Engineer: A tryptophan sits amid the hydrophobic strand residues of this site on a bacterial glyoxalase. The target sequence is: MTATYMHIGIPITEKKPNMIYNEAMKFWVSNVDDYDYKVEYLKFEEGTPFPEELHRRWHVAYAVDDLDRYVDDADRVICDPMDAGPGVRLAFVEKDGAVIELYEDKN

The starting minibinder is: SLSEEEIEREVQRMARGFEELFRAYMKAEYPDGSEEERREAYEDFRAIYEHVVRALRKQLEAQQ

Backbone model:
């Protein structure tokens, strides 16, 4: 069972340059390569399926080899595992006071 | 591979960067935030910071 740091997710209210819109989930996301410290900014739009908690809390994202095991180990589930593309799942949990994005890519 | 001193230097550099980032974030997103909002944001930052520092130290140590 391994977890590799991907980024820090920071929710913002004003769009930043070069963000990409995810139409299905109704949010904008920046490219981590555009910012120091592997930061990923997110701006959620009206109608997004993501819980409001994620609109205000920072999160840390990890690429994991076994999503279900990390979810079972969490203190609380914020977003149950969901499909995020071919062979890709993600979830949001809370562990030790931190909001954690768990990203699993089987490709 | 990195020495223990090089690992600690990189961790401290990252920690300073995160603190500066958090201050800029609070100024931009919470200029008039309540005490409760500011406290909650700070607690989230602290939890994220500790998680990231532990993860990065572990990754750097594994490169030895």
């Amino acid at each position: 069972m391994t977890a590799t740091y991907m980024h820090i997710g920071i929710p913002i209210t004003e769009k930043k340059p070069n963000m990409i819109y995810n139409e299905a989930m109704k949010f904008w996301v920046s490219n981590v390569d555009d910012y120091d410290y592997k930061v990923e900014y997110l701006k959620f739009e009206e109608g997004t399926p993501f819980p409001e908690e994620l609109h205000r809390r920072w999160h840390v994202a990890y690429a994991v080899d076994d999503l279900d095991r990390y979810v079972d180990d969490a203190d609380r589930v914020i977003c149950d595992p969901m499909d995020a593309g071919p062979g890709v799942r993600l979830a949001f949990v809370e562990k030790d006071g931190a909001v954690i994005e768990l990203y699993e890519d089987k490709n | 591979s990195l020495s223990e001193e090089e690992i600690e230097r990189e961790v401290q550099r990252m920690a300073r960067g995160f603190e500066e980032l958090f201050r800029a974030y609070m100024k931009a997103e919470y200029p008039d935030g309540s005490e409760e909002e500011r406290r909650e944001a700070y607690e989230d930052f602290r939890a994220i910071y500790e998680h990231v520092v532990r993860a990065l130290r572990k990754q750097l140590e594994a490169q030895q």

Analyst: Every structure and binding outcome here is computed, and none is measured. Mutated residues are always the binder's, and the partners they touch are the target's.

Engineer: What does V52A+A55G do? On helix 2, Val52 rests against Tyr5 and Ile8, while Ala55 has no steady partner.

Analyst: It is predicted to be advantageous and becomes the incumbent, the design that further mutations build on. Ala52 keeps both contacts, Gly55 grazes Tyr5, and binder Gln59 gains hydrogen bonds to Lys38 and the Tyr5 backbone. Smaller residues may let the helix settle closer.

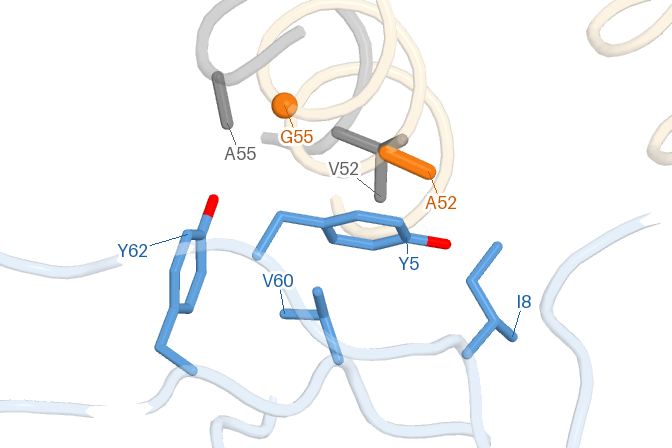
V52A+A55G near Tyr5 and Ile8, with old side chains gray, new ones orange and target residues blue. Throughout, dashed lines are the polar contacts of just the one model drawn; only those that persist from model to model count as bonds in the text.

Engineer: And M14R+F45V? Met14 on helix 1 touches Tyr37, and Phe45 on helix 2 meets that tryptophan, Trp58.

Analyst: This is a far poorer predicted binder. Both replacements keep those partners, but binder Gln59 loses its bond to Lys38. Valine may cover the indole less well, though arginine could share the blame.

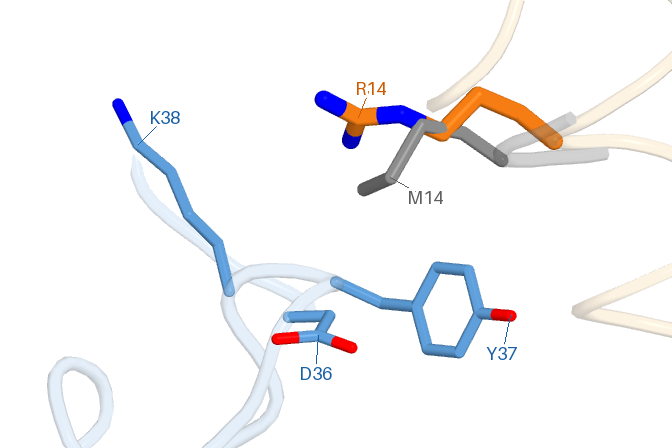
M14R beside target Tyr37.

Engineer: In Y25E+A47L, Tyr25 on helix 1 lies against Ile10 and Trp58 and hydrogen-bonds to the Arg56 backbone. Ala47 touches Ala98.

Analyst: The pair is predicted to destabilize the complex greatly. Glu25 forms a salt bridge with Lys16 and meets Tyr41 and Trp58, while Leu47 shifts to Gly97. The charge pair probably cannot replace the lost Ile10 packing and backbone bond.

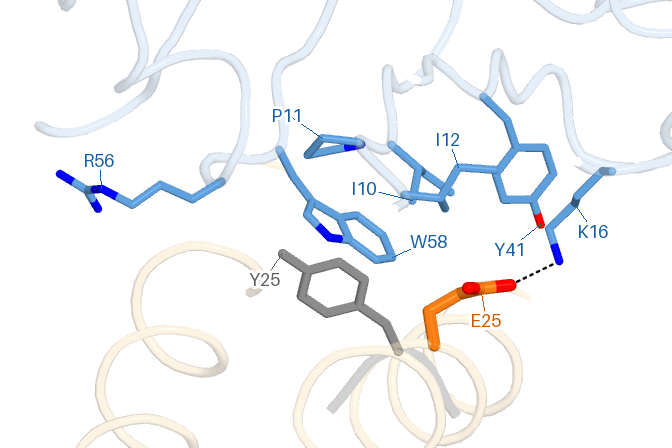
Y25E among target Ile10, Lys16, Tyr41 and Trp58.

Engineer: What about Y25W+L56I, changing the same tyrosine and a helix 2 leucine that brushes Tyr5?

Analyst: That gives a better predicted binder and the new incumbent. Trp25 retains Ile10 and Trp58 and hydrogen-bonds to the Pro11 backbone, while Ile56 settles against Tyr5. Binder Arg13 gains a salt bridge to Asp36. Fuller hydrophobic packing at either position could explain the gain.

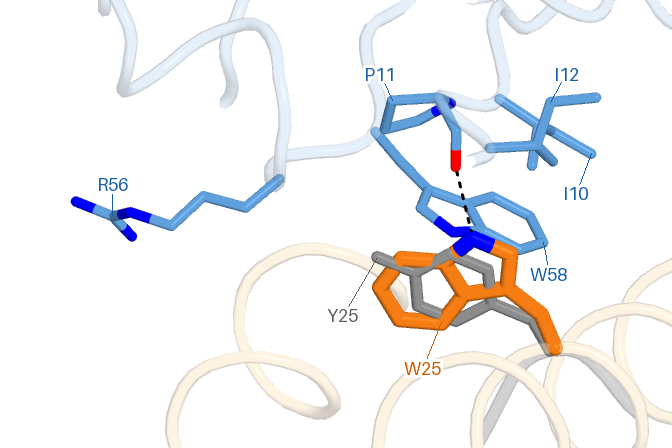
Y25W with target Ile10, Pro11 and Trp58.

Engineer: G17F+W25Y returns that tryptophan to tyrosine and replaces a helix 1 glycine that skims Tyr37.

Analyst: It is predicted to be severely damaging. Tyr25 lacks the Pro11 bond, Phe17 reaches Asp36 and Tyr37, and binder Leu21 moves from Tyr37 to Ile10 and Trp58. Both the smaller ring and crowding near Tyr37 may contribute.

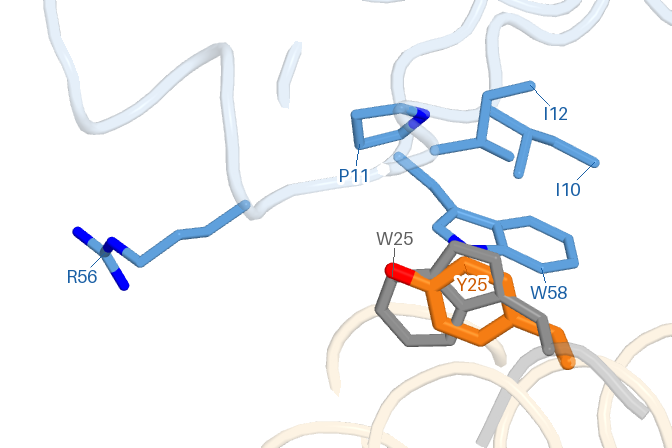
W25Y near target Pro11 and Trp58.

Engineer: How does F18Y fare? Phe18, on helix 1, sits against Ile8, Tyr37 and Val39.

Analyst: It is predicted to stabilize the complex and is carried forward. Tyr18 keeps the same partners, and binder Arg13 loses its salt bridge, so the contacts don't explain the benefit.

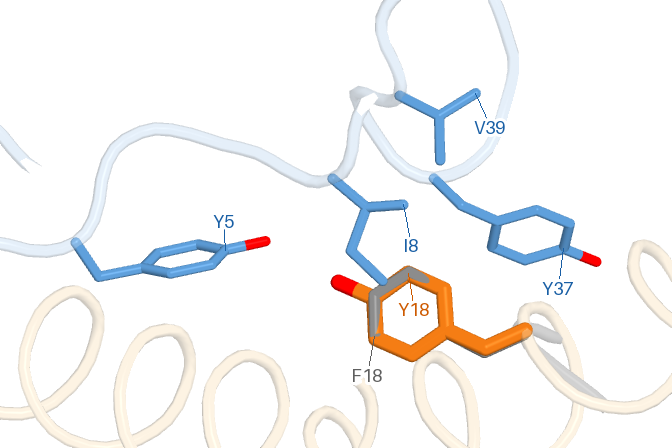
F18Y among target Ile8, Tyr37 and Val39.

Engineer: And A47H, where the helix 2 alanine touches Ala98?

Analyst: It is predicted to be tolerated, with no real change, so the incumbent stays. His47 contacts Gly97 as well as Ala98. This loop seems to have room for a ring without rewarding it.

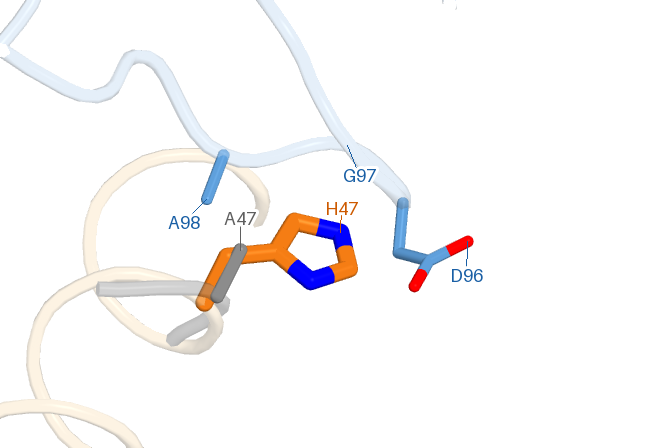
A47H beside target Gly97 and Ala98.

Engineer: E20N+F22R alters helix 1, where Glu20 grazes Tyr37 and Phe22 leans on Trp58.

Analyst: The result is a poorer predicted binder. Asn20 has no steady partner, and Arg22 still meets Trp58. A charged, flexible chain may suit this hydrophobic patch less than a phenyl ring does.

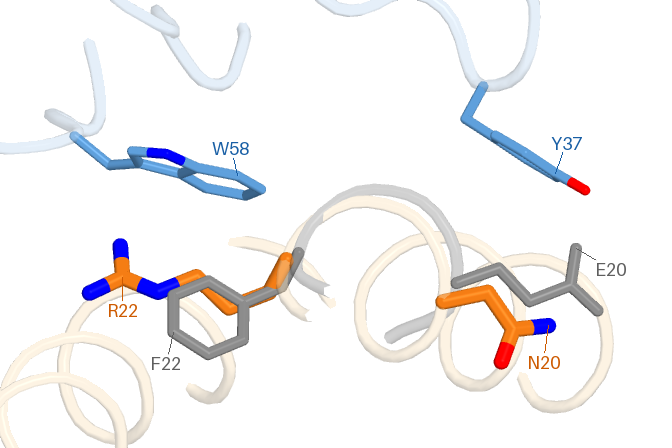
E20N+F22R with target Tyr37 and Trp58.

Engineer: What of M14T+I48F? Met14 contacts Tyr37, and Ile48 on helix 2 nestles among Ile8, Trp58, His59, Val60 and Ala98.

Analyst: Together they are predicted to be damaging. Thr14 hardly reaches Tyr37, and Phe48 loses Ala98. Despite new hydrogen bonds elsewhere, binder Tyr18 and Leu21 leave Val39, and binder His51 leaves Val60. The bulky ring may shift the helices.

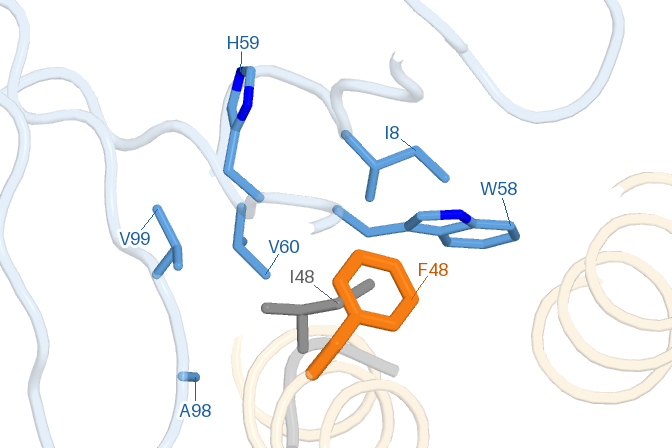
I48F among target Ile8, Trp58, Val60 and Ala98.

Engineer: E20D shortens the glutamate that lightly touches Tyr37.

Analyst: Predicted binding is essentially unchanged, and the incumbent stands. Asp20 makes no lasting contact, which suggests a peripheral position.

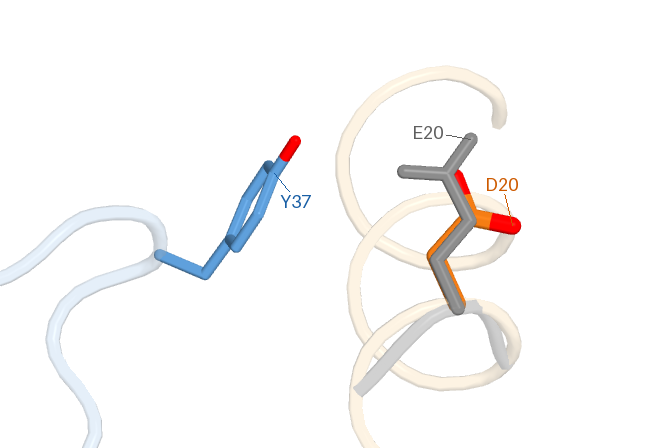
E20D near target Tyr37.

Engineer: And Y18V+W25Y? Tyr18 covers Ile8, Tyr37 and Val39. Trp25 now touches Ile10, Arg56 and Trp58 and bonds to Pro11.

Analyst: A large destabilization is predicted. Val18 loses Val39, and Tyr25 loses Arg56 though it keeps the Pro11 bond. Binder Glu29 also gives up Ile12 and its bond to the Thr13 backbone. Shrinking both side chains plausibly loosens helix 1 against the target.

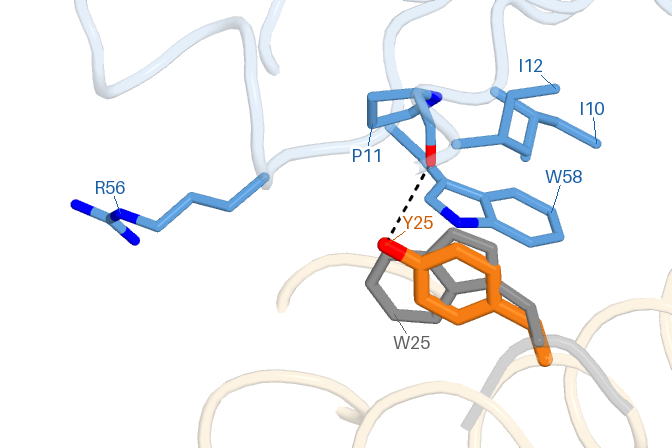
W25Y beside target Pro11, Ile12 and Arg56.

Engineer: E29R reverses a charge on helix 1. Glu29 lies against Ile12 and Thr13, hydrogen-bonding to the latter's backbone and side chain.

Analyst: The swap is predicted to be tolerated, about level with the incumbent, which remains. Arg29 only brushes Thr13, His55 and Arg56. The lost bonds may be worth little because water competes for them.

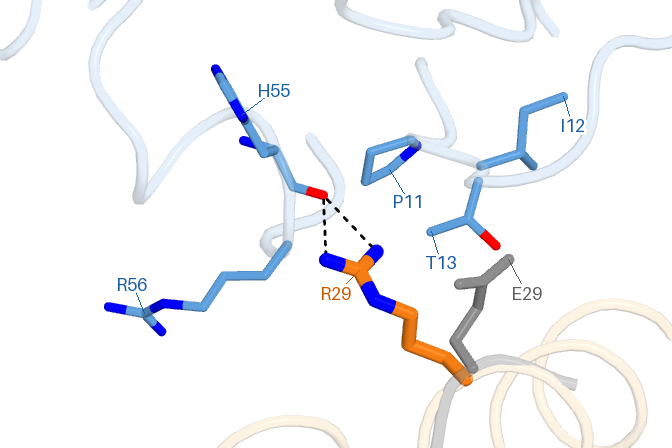
E29R near target Thr13, His55 and Arg56.

Engineer: What happens with G17W+I48L, at the glycine skimming Tyr37 and the isoleucine amid Ile8, Trp58 and their neighbors?

Analyst: It makes a much poorer predicted binder. Trp17 presses on Tyr37, binder Leu21 loses Tyr37 and Val39, and Leu48 loses Ala98. Crowding at 17 or altered branching at 48 could be responsible.

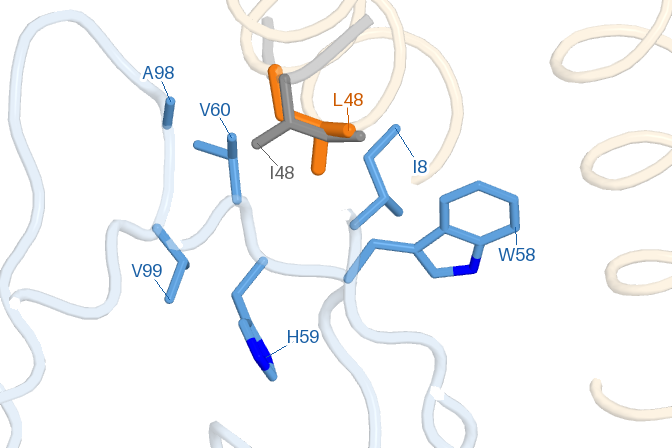
I48L among target Ile8, Trp58 and Ala98.

Engineer: Consider H51M+A52F on helix 2. His51 touches Val60 and Tyr62, hydrogen-bonding to the latter, and Ala52 faces Tyr5 and Ile8.

Analyst: This design is predicted to be highly damaging. Met51 meets Val60 and Ala98 and bonds to Tyr62 only through its own backbone, while Phe52 keeps alanine's partners. The ring may wedge the helix away, although losing histidine could also matter.

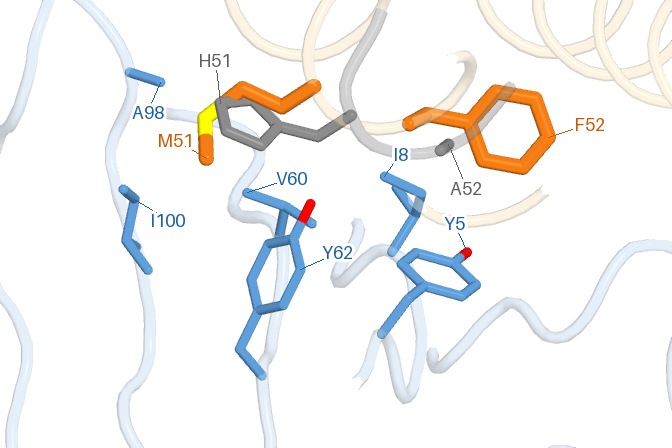
H51M+A52F with target Tyr5, Ile8, Val60 and Tyr62.

Engineer: And G17Y alone, at that glycine beside Tyr37?

Analyst: It is predicted to destabilize the complex. Tyr17 contacts Asp36 and Tyr37, and binder Glu10 and Tyr18 gain hydrogen bonds. Yet binder Leu21 loses Tyr37, as with every aromatic at 17, suggesting that bulk here displaces more useful packing.

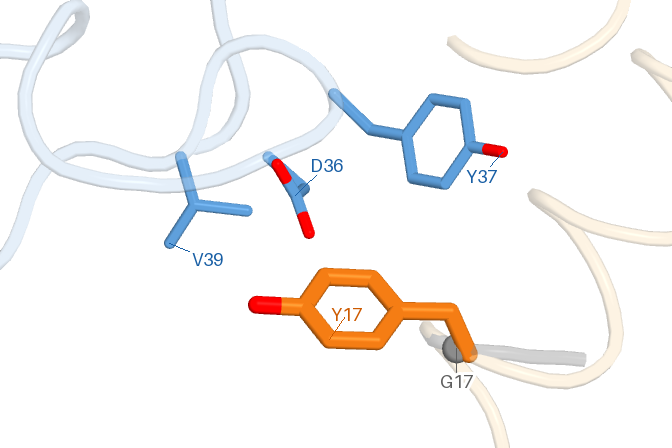
G17Y beside target Asp36 and Tyr37.

Engineer: W25I+F45T replaces two rings that contact Trp58, the first also engaging Ile10, Pro11 and Arg56.

Analyst: It is a far poorer predicted binder, and its placement is too uncertain to describe contacts. Removing both rings probably leaves too little hydrophobic surface against Trp58.

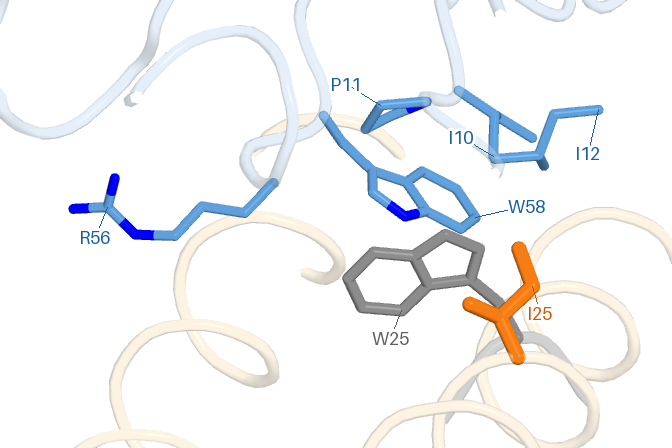
W25I laid onto the earlier design's pose, near target Ile10 and Trp58.

Engineer: How about Y18L+I48V? Tyr18 spans Ile8, Tyr37 and Val39, and Ile48 spans Ile8, Trp58, His59, Val60 and Ala98.

Analyst: The pair is predicted to be tolerated, roughly matching the incumbent without replacing it. Val48 keeps all of isoleucine's partners, perhaps because both are beta-branched. Leu18 merely grazes Tyr37, Val39 and Trp58, and binder Ile56 leaves Tyr5. Why those losses cost so little is unclear.

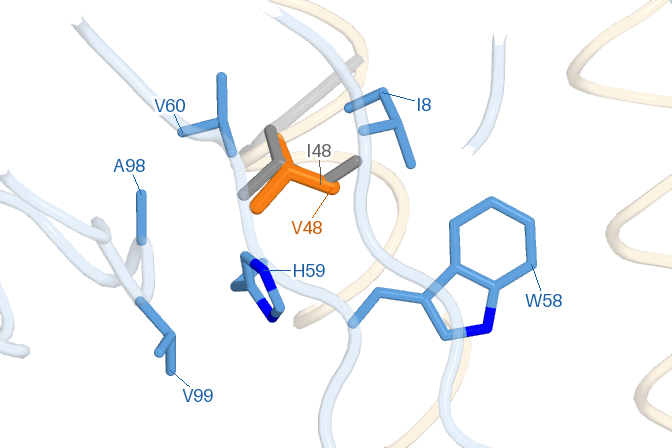
I48V among target Ile8, Trp58, Val60 and Ala98.

Engineer: And F45M, at the phenylalanine against Trp58?

Analyst: That mutation is predicted to be damaging. Met45 still reaches Trp58, but binder Asp44 no longer packs against Arg57. A rigid ring likely fits the indole better than a flexible chain, consistent with the valine and threonine designs.

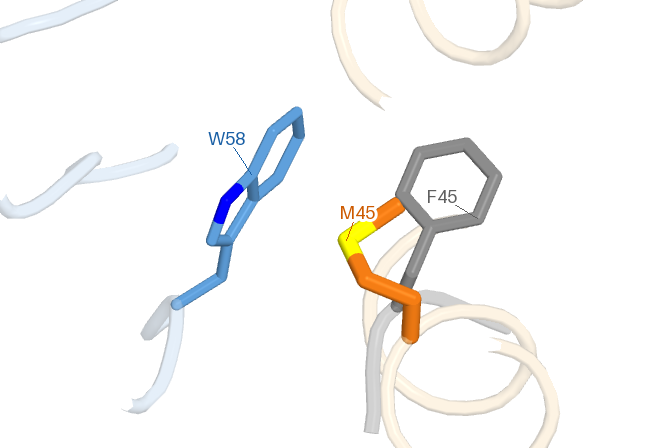
F45M against target Trp58.

Engineer: Which design is best overall?

Analyst: The one carrying F18Y+Y25W+V52A+A55G+L56I, a far better predicted binder than the start, with a confidently modelled interface. Its sequence is: SLSEEEIEREVQRMARGYEELFRAWMKAEYPDGSEEERREAYEDFRAIYEHAVRGIRKQLEAQQ

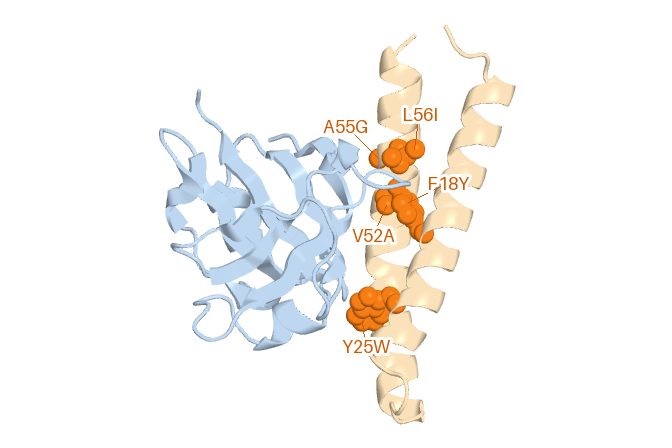
The final complex, with the target pale blue, the binder pale orange and side chains that differ from the start as orange spheres.

Engineer: So what does this target want from a binder?

Analyst: The predictions favor aromatic cover around target Trp58, supplied by binder Phe22, Trp25 and Phe45, with Trp25 also reaching the Pro11 backbone. Of these, only Phe45 is supported by a lone mutation. They also favor a beta-branched residue at 48, against Ile8 and Val60, and tyrosine over phenylalanine at 18.

Near target Tyr5 and Tyr62, paired mutations point to small residues at binder positions 52 and 55, isoleucine at 56 and histidine at 51. Glycine at 17 appears to leave room for binder Leu21 on Tyr37, while positions 20, 29 and 47 each accept a substitution with little predicted effect. The predictions argue against aromatic bulk at 17, probably also at 48 and 52, and against trading the rings around Trp58 for small, flexible or charged side chains.